# Reshaping a minibinder against a DUF2059 protein

A tyrosine sits on one helix of the target, a DUF2059 domain-containing protein from Reyranella sp., amid a mixture of hydrophobic and charged side chains. Our 65-residue minibinder starts with its second helix against that ring. All structures and binding outcomes here are computed predictions, not measurements.

Target sequence: MRRLALSLSLAFSVATTALAQEAKPVDPAALAQARIVFERSNASELGLQVAKAVEEQQRAALERFNPARAAQIGEVVDLMRAEYAKYLPALMDAIVSLYAQRFTAEELAQIAAFYDTPVGRKVIREMPTLLSETMSVAQTMALKAATEVMIKLRPEIENRNLKLGPGPN

Starting binder: PIKFDSPEDREMLRFLLRNLRGQLIALRIMDEEGDFSPGGRRIVEILIEITERSIERVEELLRRS

Predicted structure:
Amino acid sequence: MRRLALSLSLAFSVATTALAQEAKPVDPAALAQARIVFERSNASELGLQVAKAVEEQQRAALERFNPARAAQIGEVVDLMRAEYAKYLPALMDAIVSLYAQRFTAEELAQIAAFYDTPVGRKVIREMPTLLSETMSVAQTMALKAATEVMIKLRPEIENRNLKLGPGPN
Amino acid sequence: PIKFDSPEDREMLRFLLRNLRGQLIALRIMDEEGDFSPGGRRIVEILIEITERSIERVEELLRRS
């Protein structure tokens, strides 16, 4: 009885929390200004530059693994780029919405005005490089953490007679 | 079409799958335990979807190899 009542309570709380986690309405004025900010920042071109940096890191990792297979590496990289490209508009929209949730329309208008200054235009020109390097570092760190998780799991998997990773074919 | 016929090609695809699956685990932990705003959580969820689709594409290549 107590375990059943606790389980129903948890299920109700999770369902209520999920409904309460609905995103707050975004101020339309803030959203419009956030789109202007991203338009002036060349956000779609920035997104392409970041994707290129990620692609180059992936290509380099595969080339180090098997340098004689350039055609196969290119095919895999192209495949992953195609998947990424399908989601790029949704990712840009999510980022615009994030900014509109964190900044007022007035603050976003000030940012847009900043981009019209000489230093603001320099920020726009330098941002692709800064972001691509930042994203490459972040992705490398995420991959390293995931690899360490797999290493820690290996003894447990082997104790359960499970097969891990590649052997020789 | 480019073929992945050699044992080295299969090993490369398996290496990539391990990295993508590790990335997926990290992203799911971020989604479950991260203190994100609804907008930030949406970005993480999109990255999870991209990673899942990429895994599927590479798995298809491995099955055909």

Mutations are always in the binder. Each mutant is compared with the parent sequence, the best design up to that point.

## 1. Positions 9, 53 and 57

We change aspartate 9 to threonine, arginine 53 to glutamine and arginine 57 to tryptophan. Asp9 and Arg57 form salt bridges with the target's Arg69 and Glu83, while Arg53 lies against its Glu83 and Tyr87.

For this mutant, the predicted strength of binding shrinks sharply. No reliable pose emerges, plausibly because both salt bridges are removed.

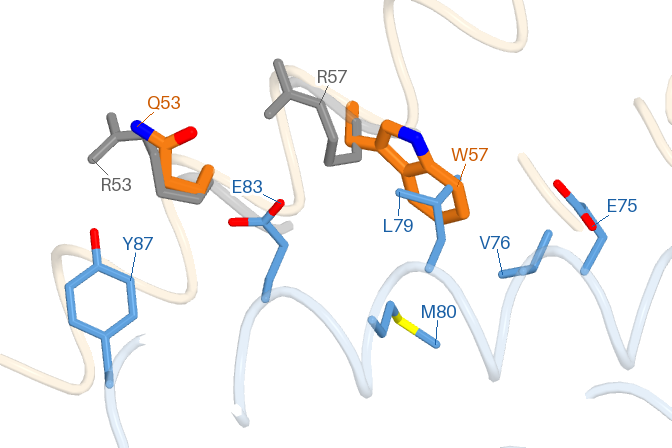
Arginine 57 to tryptophan and arginine 53 to glutamine near target Glu83 and Tyr87, with old side chains gray, new ones orange and target residues blue. Only one of the repeated predictions is pictured each time, with dashes for its possible hydrogen bonds; the text goes by what most predictions agree on, which may be fewer bonds.

## 2. Positions 6, 43 and 49

This mutant takes serine 6 to aspartate, isoleucine 43 to lysine and glutamate 49 to histidine. On the target, Ser6 grazes Arg69, Ile43 contacts Leu91 and Ile95, and Glu49 rests on Tyr87.

Swapping these in is expected to leave a much weaker binder. Its placement is uncertain, and a charged lysine facing hydrophobic residues is one suspect.

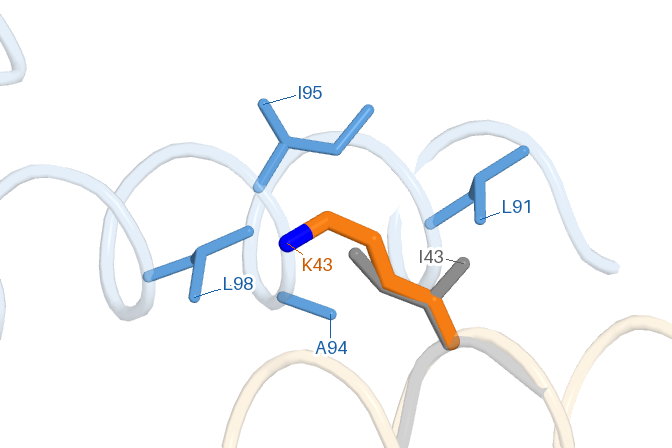
Isoleucine 43 to lysine near target Leu91 and Ile95.

## 3. Position 13

We change leucine 13 to phenylalanine. The leucine only brushes the target's Val76.

Should the binder carry this mutation, its predicted affinity will fall steeply. No dependable complex forms. So slight a contact does not explain this, though the ring may be too bulky.

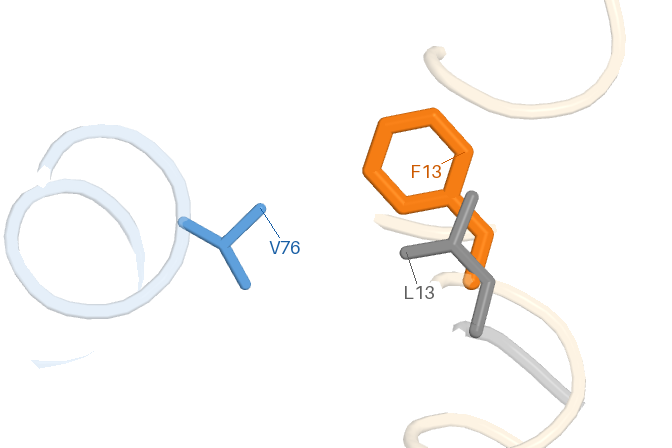
Leucine 13 to phenylalanine beside target Val76.

## 4. Positions 12, 16 and 36

Here we take methionine 12 to leucine, leucine 16 to valine and phenylalanine 36 to glutamate. Met12 touches the target's Leu62, Phe65, Gln72 and Ile73, Leu16 touches its Met80, and Phe36 has no lasting partner.

The mutations are predicted to strengthen binding, and this becomes the parent sequence. In a shifted pose, Leu12 keeps the target's Gln72 and Ile73, Val16 meets its Val76, and Glu36 pairs with its Arg3. Binder Leu20 now covers target Met80. Shorter side chains may seat the first helix better, but the new salt bridge could also contribute.

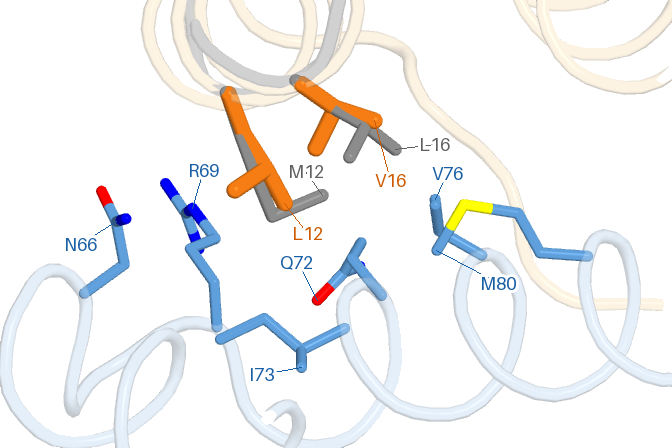
Methionine 12 to leucine and leucine 16 to valine near target Gln72, Ile73, Val76 and Met80.

## 5. Positions 27, 57 and 61

We change leucine 27 to alanine, arginine 57 to glutamate and leucine 61 to glutamate. Leu27 has no regular target contact. The other two rest on the target's Leu79, and Arg57 pairs with its Glu83.

For this mutant, modeled binding strength drops greatly, with no trustworthy pose. The glutamates may be repelled by Glu83 and cover Leu79 poorly.

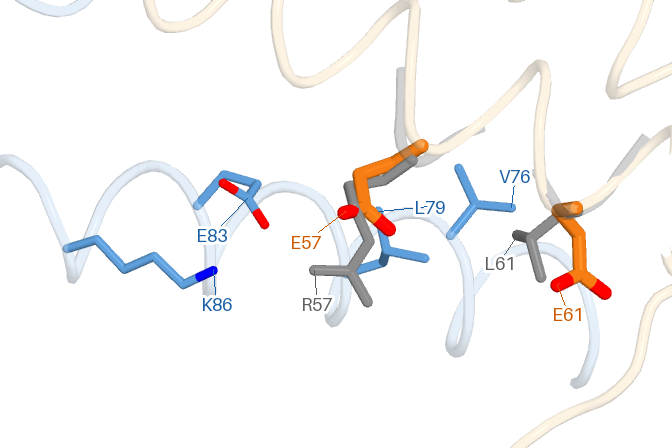
Arginine 57 and leucine 61 to glutamate near target Leu79 and Glu83.

## 6. Positions 36, 46 and 49

The mutations are glutamate 36 to leucine, isoleucine 46 to methionine and glutamate 49 to alanine. On the target, Glu36 pairs with Arg3, Ile46 touches Tyr87, Ala90 and Leu91, and Glu49 also touches Tyr87.

Swapping in all three should, by prediction, leave a far weaker binder. No clear pose results, perhaps because a salt bridge goes while packing around the tyrosine changes.

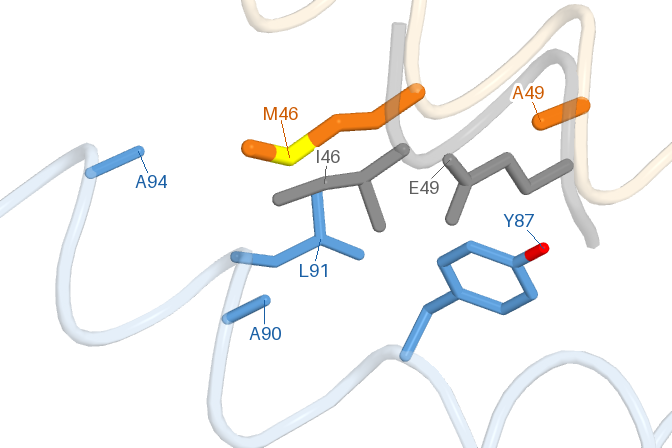
Isoleucine 46 to methionine and glutamate 49 to alanine around target Tyr87.

## 7. Position 19

We change asparagine 19, which has no steady partner on the target, to methionine.

Should the binder carry Met19, its computed affinity will fall. The methionine just reaches the target's Leu62, the pose moves, and binder Pro38 leaves target Ala23. The marginal new contact may not repay that rearrangement.

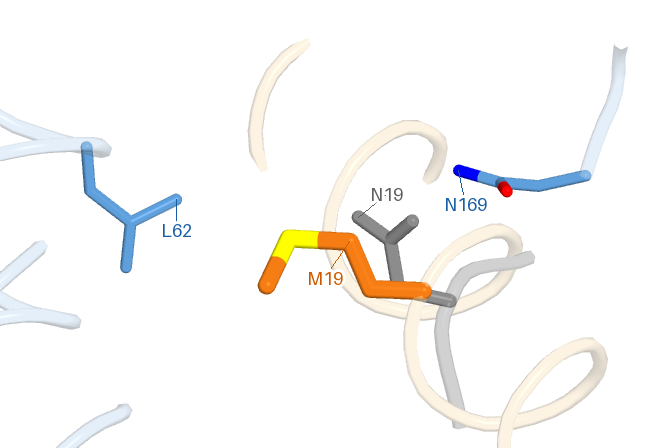
Asparagine 19 to methionine near target Leu62.

## 8. Position 4

This mutant takes phenylalanine 4 to tyrosine. The ring lies across the target's Gln72, Glu75 and Val76.

The mutation is predicted to weaken binding. Tyr4 keeps those contacts and adds hydrogen bonds to Glu75 and the backbone of Gln72, but binder Asp9 stops touching Gln72. The new bonds may not offset the cost of stripping water from polar groups.

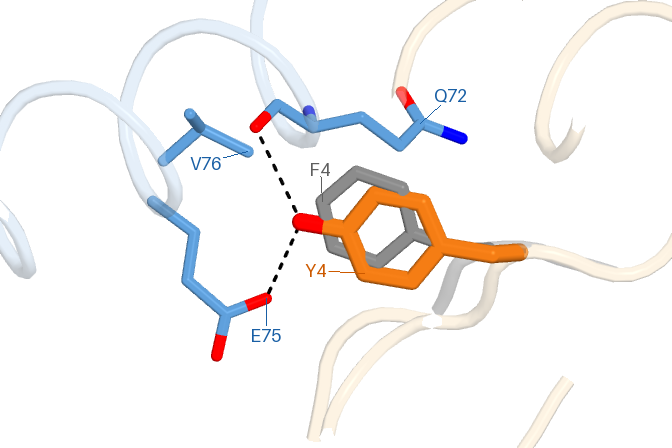
Phenylalanine 4 to tyrosine against target Gln72, Glu75 and Val76.

## 9. Positions 38, 43 and 53

We change proline 38 to phenylalanine, isoleucine 43 to valine and arginine 53 to tryptophan. On the target, Pro38 meets Ala23, Ile43 meets Leu6 and Ile95, and Arg53 meets Glu83 and Tyr87.

For this mutant, expected binding strength shrinks drastically. The pose is unresolved, and either large ring might crowd the interface.

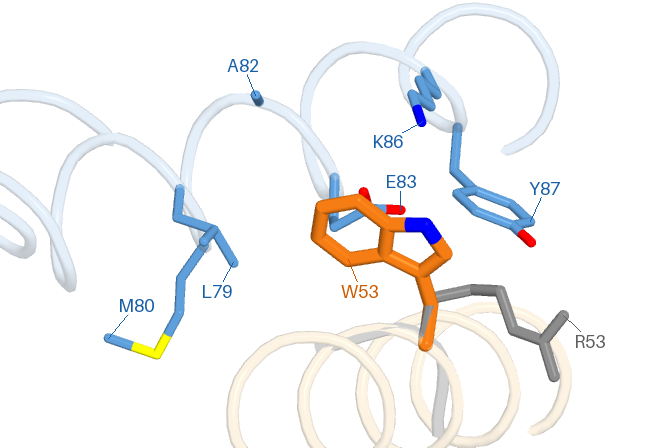
Arginine 53 to tryptophan near target Glu83 and Tyr87.

## 10. Positions 6, 15 and 36

Here we take serine 6 to proline, phenylalanine 15 to tyrosine and glutamate 36 to lysine. On the target, Ser6 hydrogen-bonds to Arg69, Phe15 touches Leu62, and Glu36 pairs with Arg3.

Swapping these in leaves a weaker binder in the model. The pose shifts and Tyr15 adds the target's Phe65, but Pro6 merely grazes Arg69 and Lys36 finds no partner. Binder Lys3 also loses its backbone hydrogen bond to target Gln72. The polar losses probably outweigh the added packing.

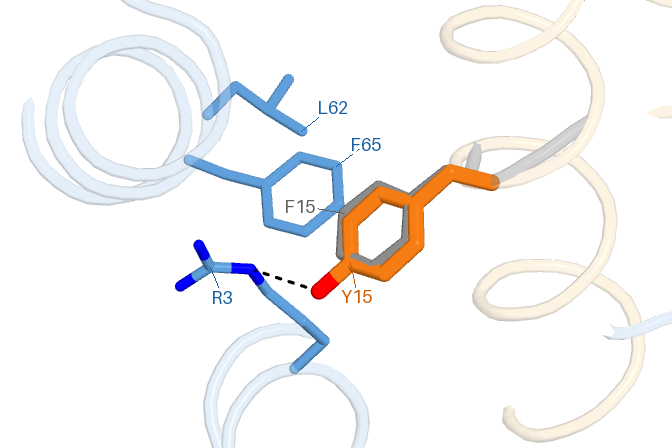
Phenylalanine 15 to tyrosine beside target Leu62 and Phe65.

## 11. Positions 8, 12 and 27

We change glutamate 8 to arginine, leucine 12 to isoleucine and leucine 27 to phenylalanine. Glu8 pairs with the target's Arg69, Leu12 touches its Gln72 and Ile73, and Leu27 has no stable contact.

Should the binder carry all three, its predicted affinity will plunge. In an altered pose, Ile12 meets the target's Asn66, Arg69 and Ile73, and Phe27 finds its Phe12. Arg8 lies against Arg69, so replacing attraction with repulsion is a likely cause.

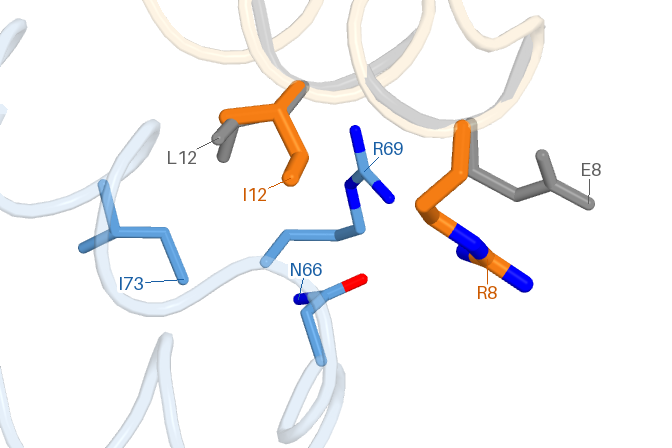
Leucine 12 to isoleucine and glutamate 8 to arginine near target Asn66, Arg69 and Ile73.

## 12. Positions 2, 30 and 43

The mutations are isoleucine 2 to valine, methionine 30 to arginine and isoleucine 43 to leucine. On the target, Ile2 covers Ala71, Gln72 and Glu75, and Ile43 contacts Leu6 and Ile95. Met30 has no consistent partner.

Together they leave predicted binding about unchanged, so the parent sequence stays. Val2 keeps the same contacts, Arg30 gains none, and Leu43 skims the target's Leu91 and Ala94 as the pose shifts. Conservative replacements appear tolerable at these two contact sites.

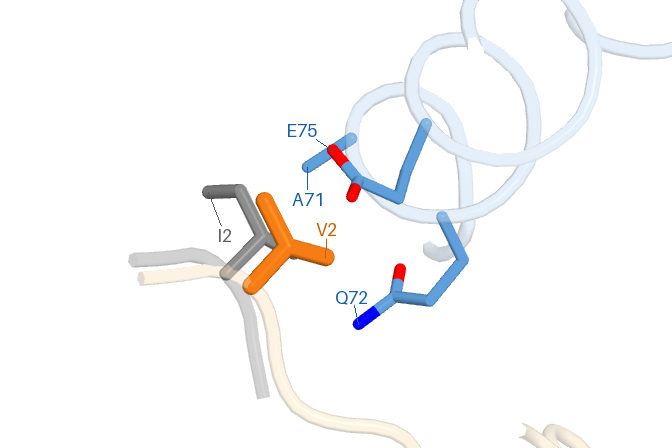
Isoleucine 2 to valine against target Ala71, Gln72 and Glu75.

## 13. Positions 4, 9 and 47

We change phenylalanine 4 to valine, aspartate 9 to phenylalanine and leucine 47 to phenylalanine. On the target, Phe4 covers Gln72, Glu75 and Val76, Asp9 pairs with Arg69, and Leu47 touches Leu6.

For this mutant, computed binding strength shrinks severely, without a convincing pose. Losing both the ring and the salt bridge may unfasten the binder's N-terminal end.

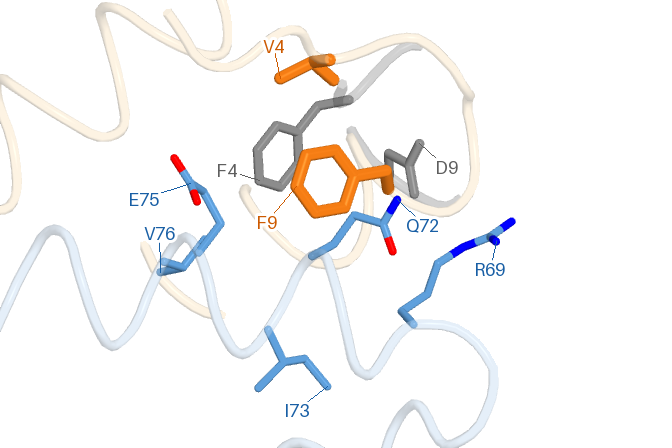
Aspartate 9 to phenylalanine and phenylalanine 4 to valine near target Arg69, Gln72 and Val76.

## 14. Position 20

This mutant takes leucine 20, which rests on the target's Met80, to tryptophan.

Swapping in Trp20 is expected to leave an about equally good binder, and it is not kept. The ring adds the target's Val76 and Val77, but the pose moves and binder Gly39 loses its backbone hydrogen bond to target Gln101, among other changes. Gains and losses seem to cancel.

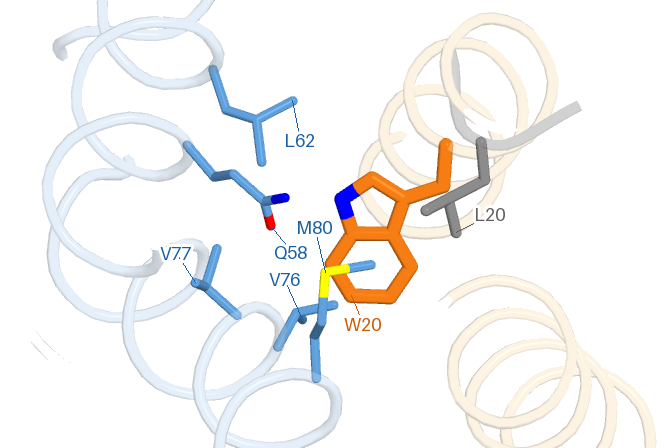
Leucine 20 to tryptophan near target Val76, Val77 and Met80.

## 15. Position 54

We change serine 54 to isoleucine. The serine scarcely reaches the target's Met80 and Glu83.

Should the binder carry Ile54, its predicted affinity will rise, making this the new parent sequence. With the pose adjusted, the isoleucine packs against the target's Leu79, Met80, Glu83 and Tyr84. It probably fills a largely hydrophobic space that serine leaves open.

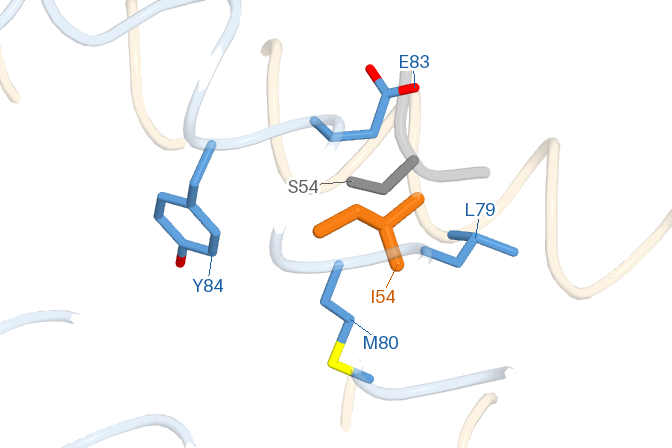
Serine 54 to isoleucine among target Leu79, Met80, Glu83 and Tyr84.

## 16. Positions 9, 40 and 50

Here we take aspartate 9 to leucine, glycine 40 to valine and isoleucine 50 to threonine. On the target, Asp9 pairs with Arg69, Gly40 brushes Leu98, and Ile50 contacts Glu83, Tyr84 and Tyr87.

These mutations are predicted to weaken binding greatly, leaving no settled pose. The missing salt bridge, added bulk at position 40 and a polar threonine against the tyrosines could each contribute.

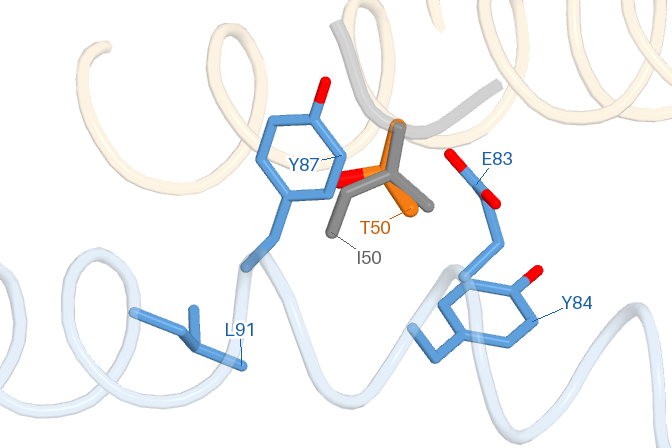
Isoleucine 50 to threonine near target Tyr84 and Tyr87.

## 17. Positions 15, 19 and 29

We change phenylalanine 15 to glutamine, asparagine 19 to methionine and isoleucine 29 to glutamate. Phe15 touches the target's Leu62, while the other two lack steady contacts.

For this mutant, predicted binding strength grows, and all three mutations are kept. As the pose shifts, Gln15 hydrogen-bonds to the target's Asn66, Val16 takes over its Leu62, and Met19 grazes its Met80. Glu29 finds no partner. The new bond may help, but no mutation is isolated here, and Met19 alone is unfavorable in the earlier parent sequence of mutant 7.

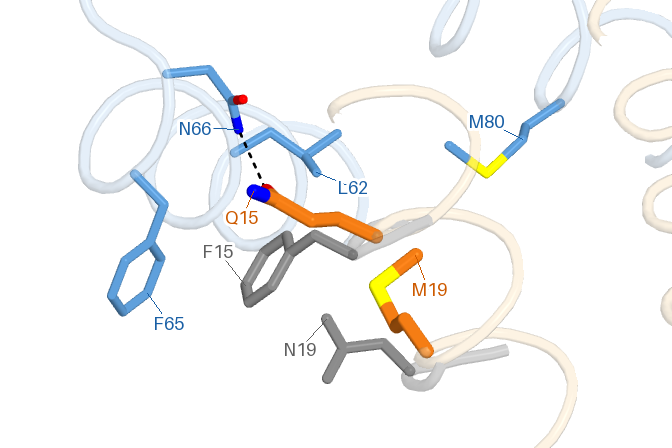
Phenylalanine 15 to glutamine and asparagine 19 to methionine near target Leu62, Asn66 and Met80.

## What this target wants

The best design combines the mutations of mutants 4, 15 and 17. It has a confidently modeled interface and is predicted to bind far better than the starting binder.

Final binder: PIKFDSPEDRELLRQVLRMLRGQLIALREMDEEGDESPGGRRIVEILIEITERIIERVEELLRRS

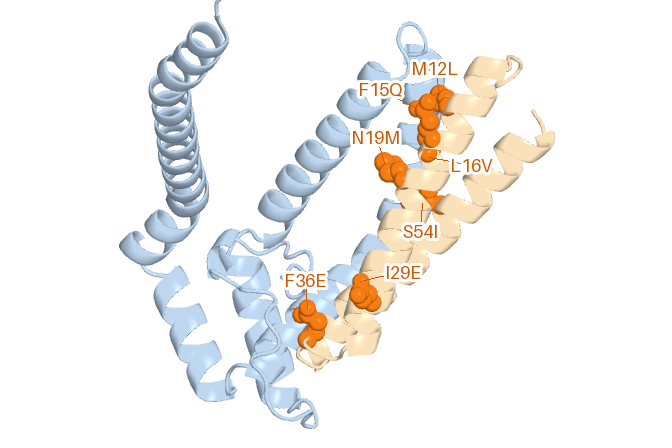
The final complex, with the target pale blue, the binder pale orange and side chains that differ from the start as orange spheres.

On the binder's second helix, the predictions favor isoleucines at 46, 50 and 54, covering the target from Leu91 past Tyr87 and Tyr84 to Met80. Position 54 gives the clearest evidence, since it improves the prediction on its own. Glu49 and Arg53 also flank target Tyr87, while Arg57 pairs with target Glu83 and joins Leu61 on target Leu79.

Toward the binder's N-terminus, they favor phenylalanine at 4, acids at 8 and 9 facing target Arg69, and modest hydrophobic side chains at 2, 12 and 16. Glutamine at 15 offers target Asn66 a hydrogen bond.

They disfavor phenylalanine at 13 and tyrosine at 4. With less certainty, because these come in combinations, they also disfavor removing the charge at 9, reversing it at 8 or 57, and placing polar side chains at 43 or 50.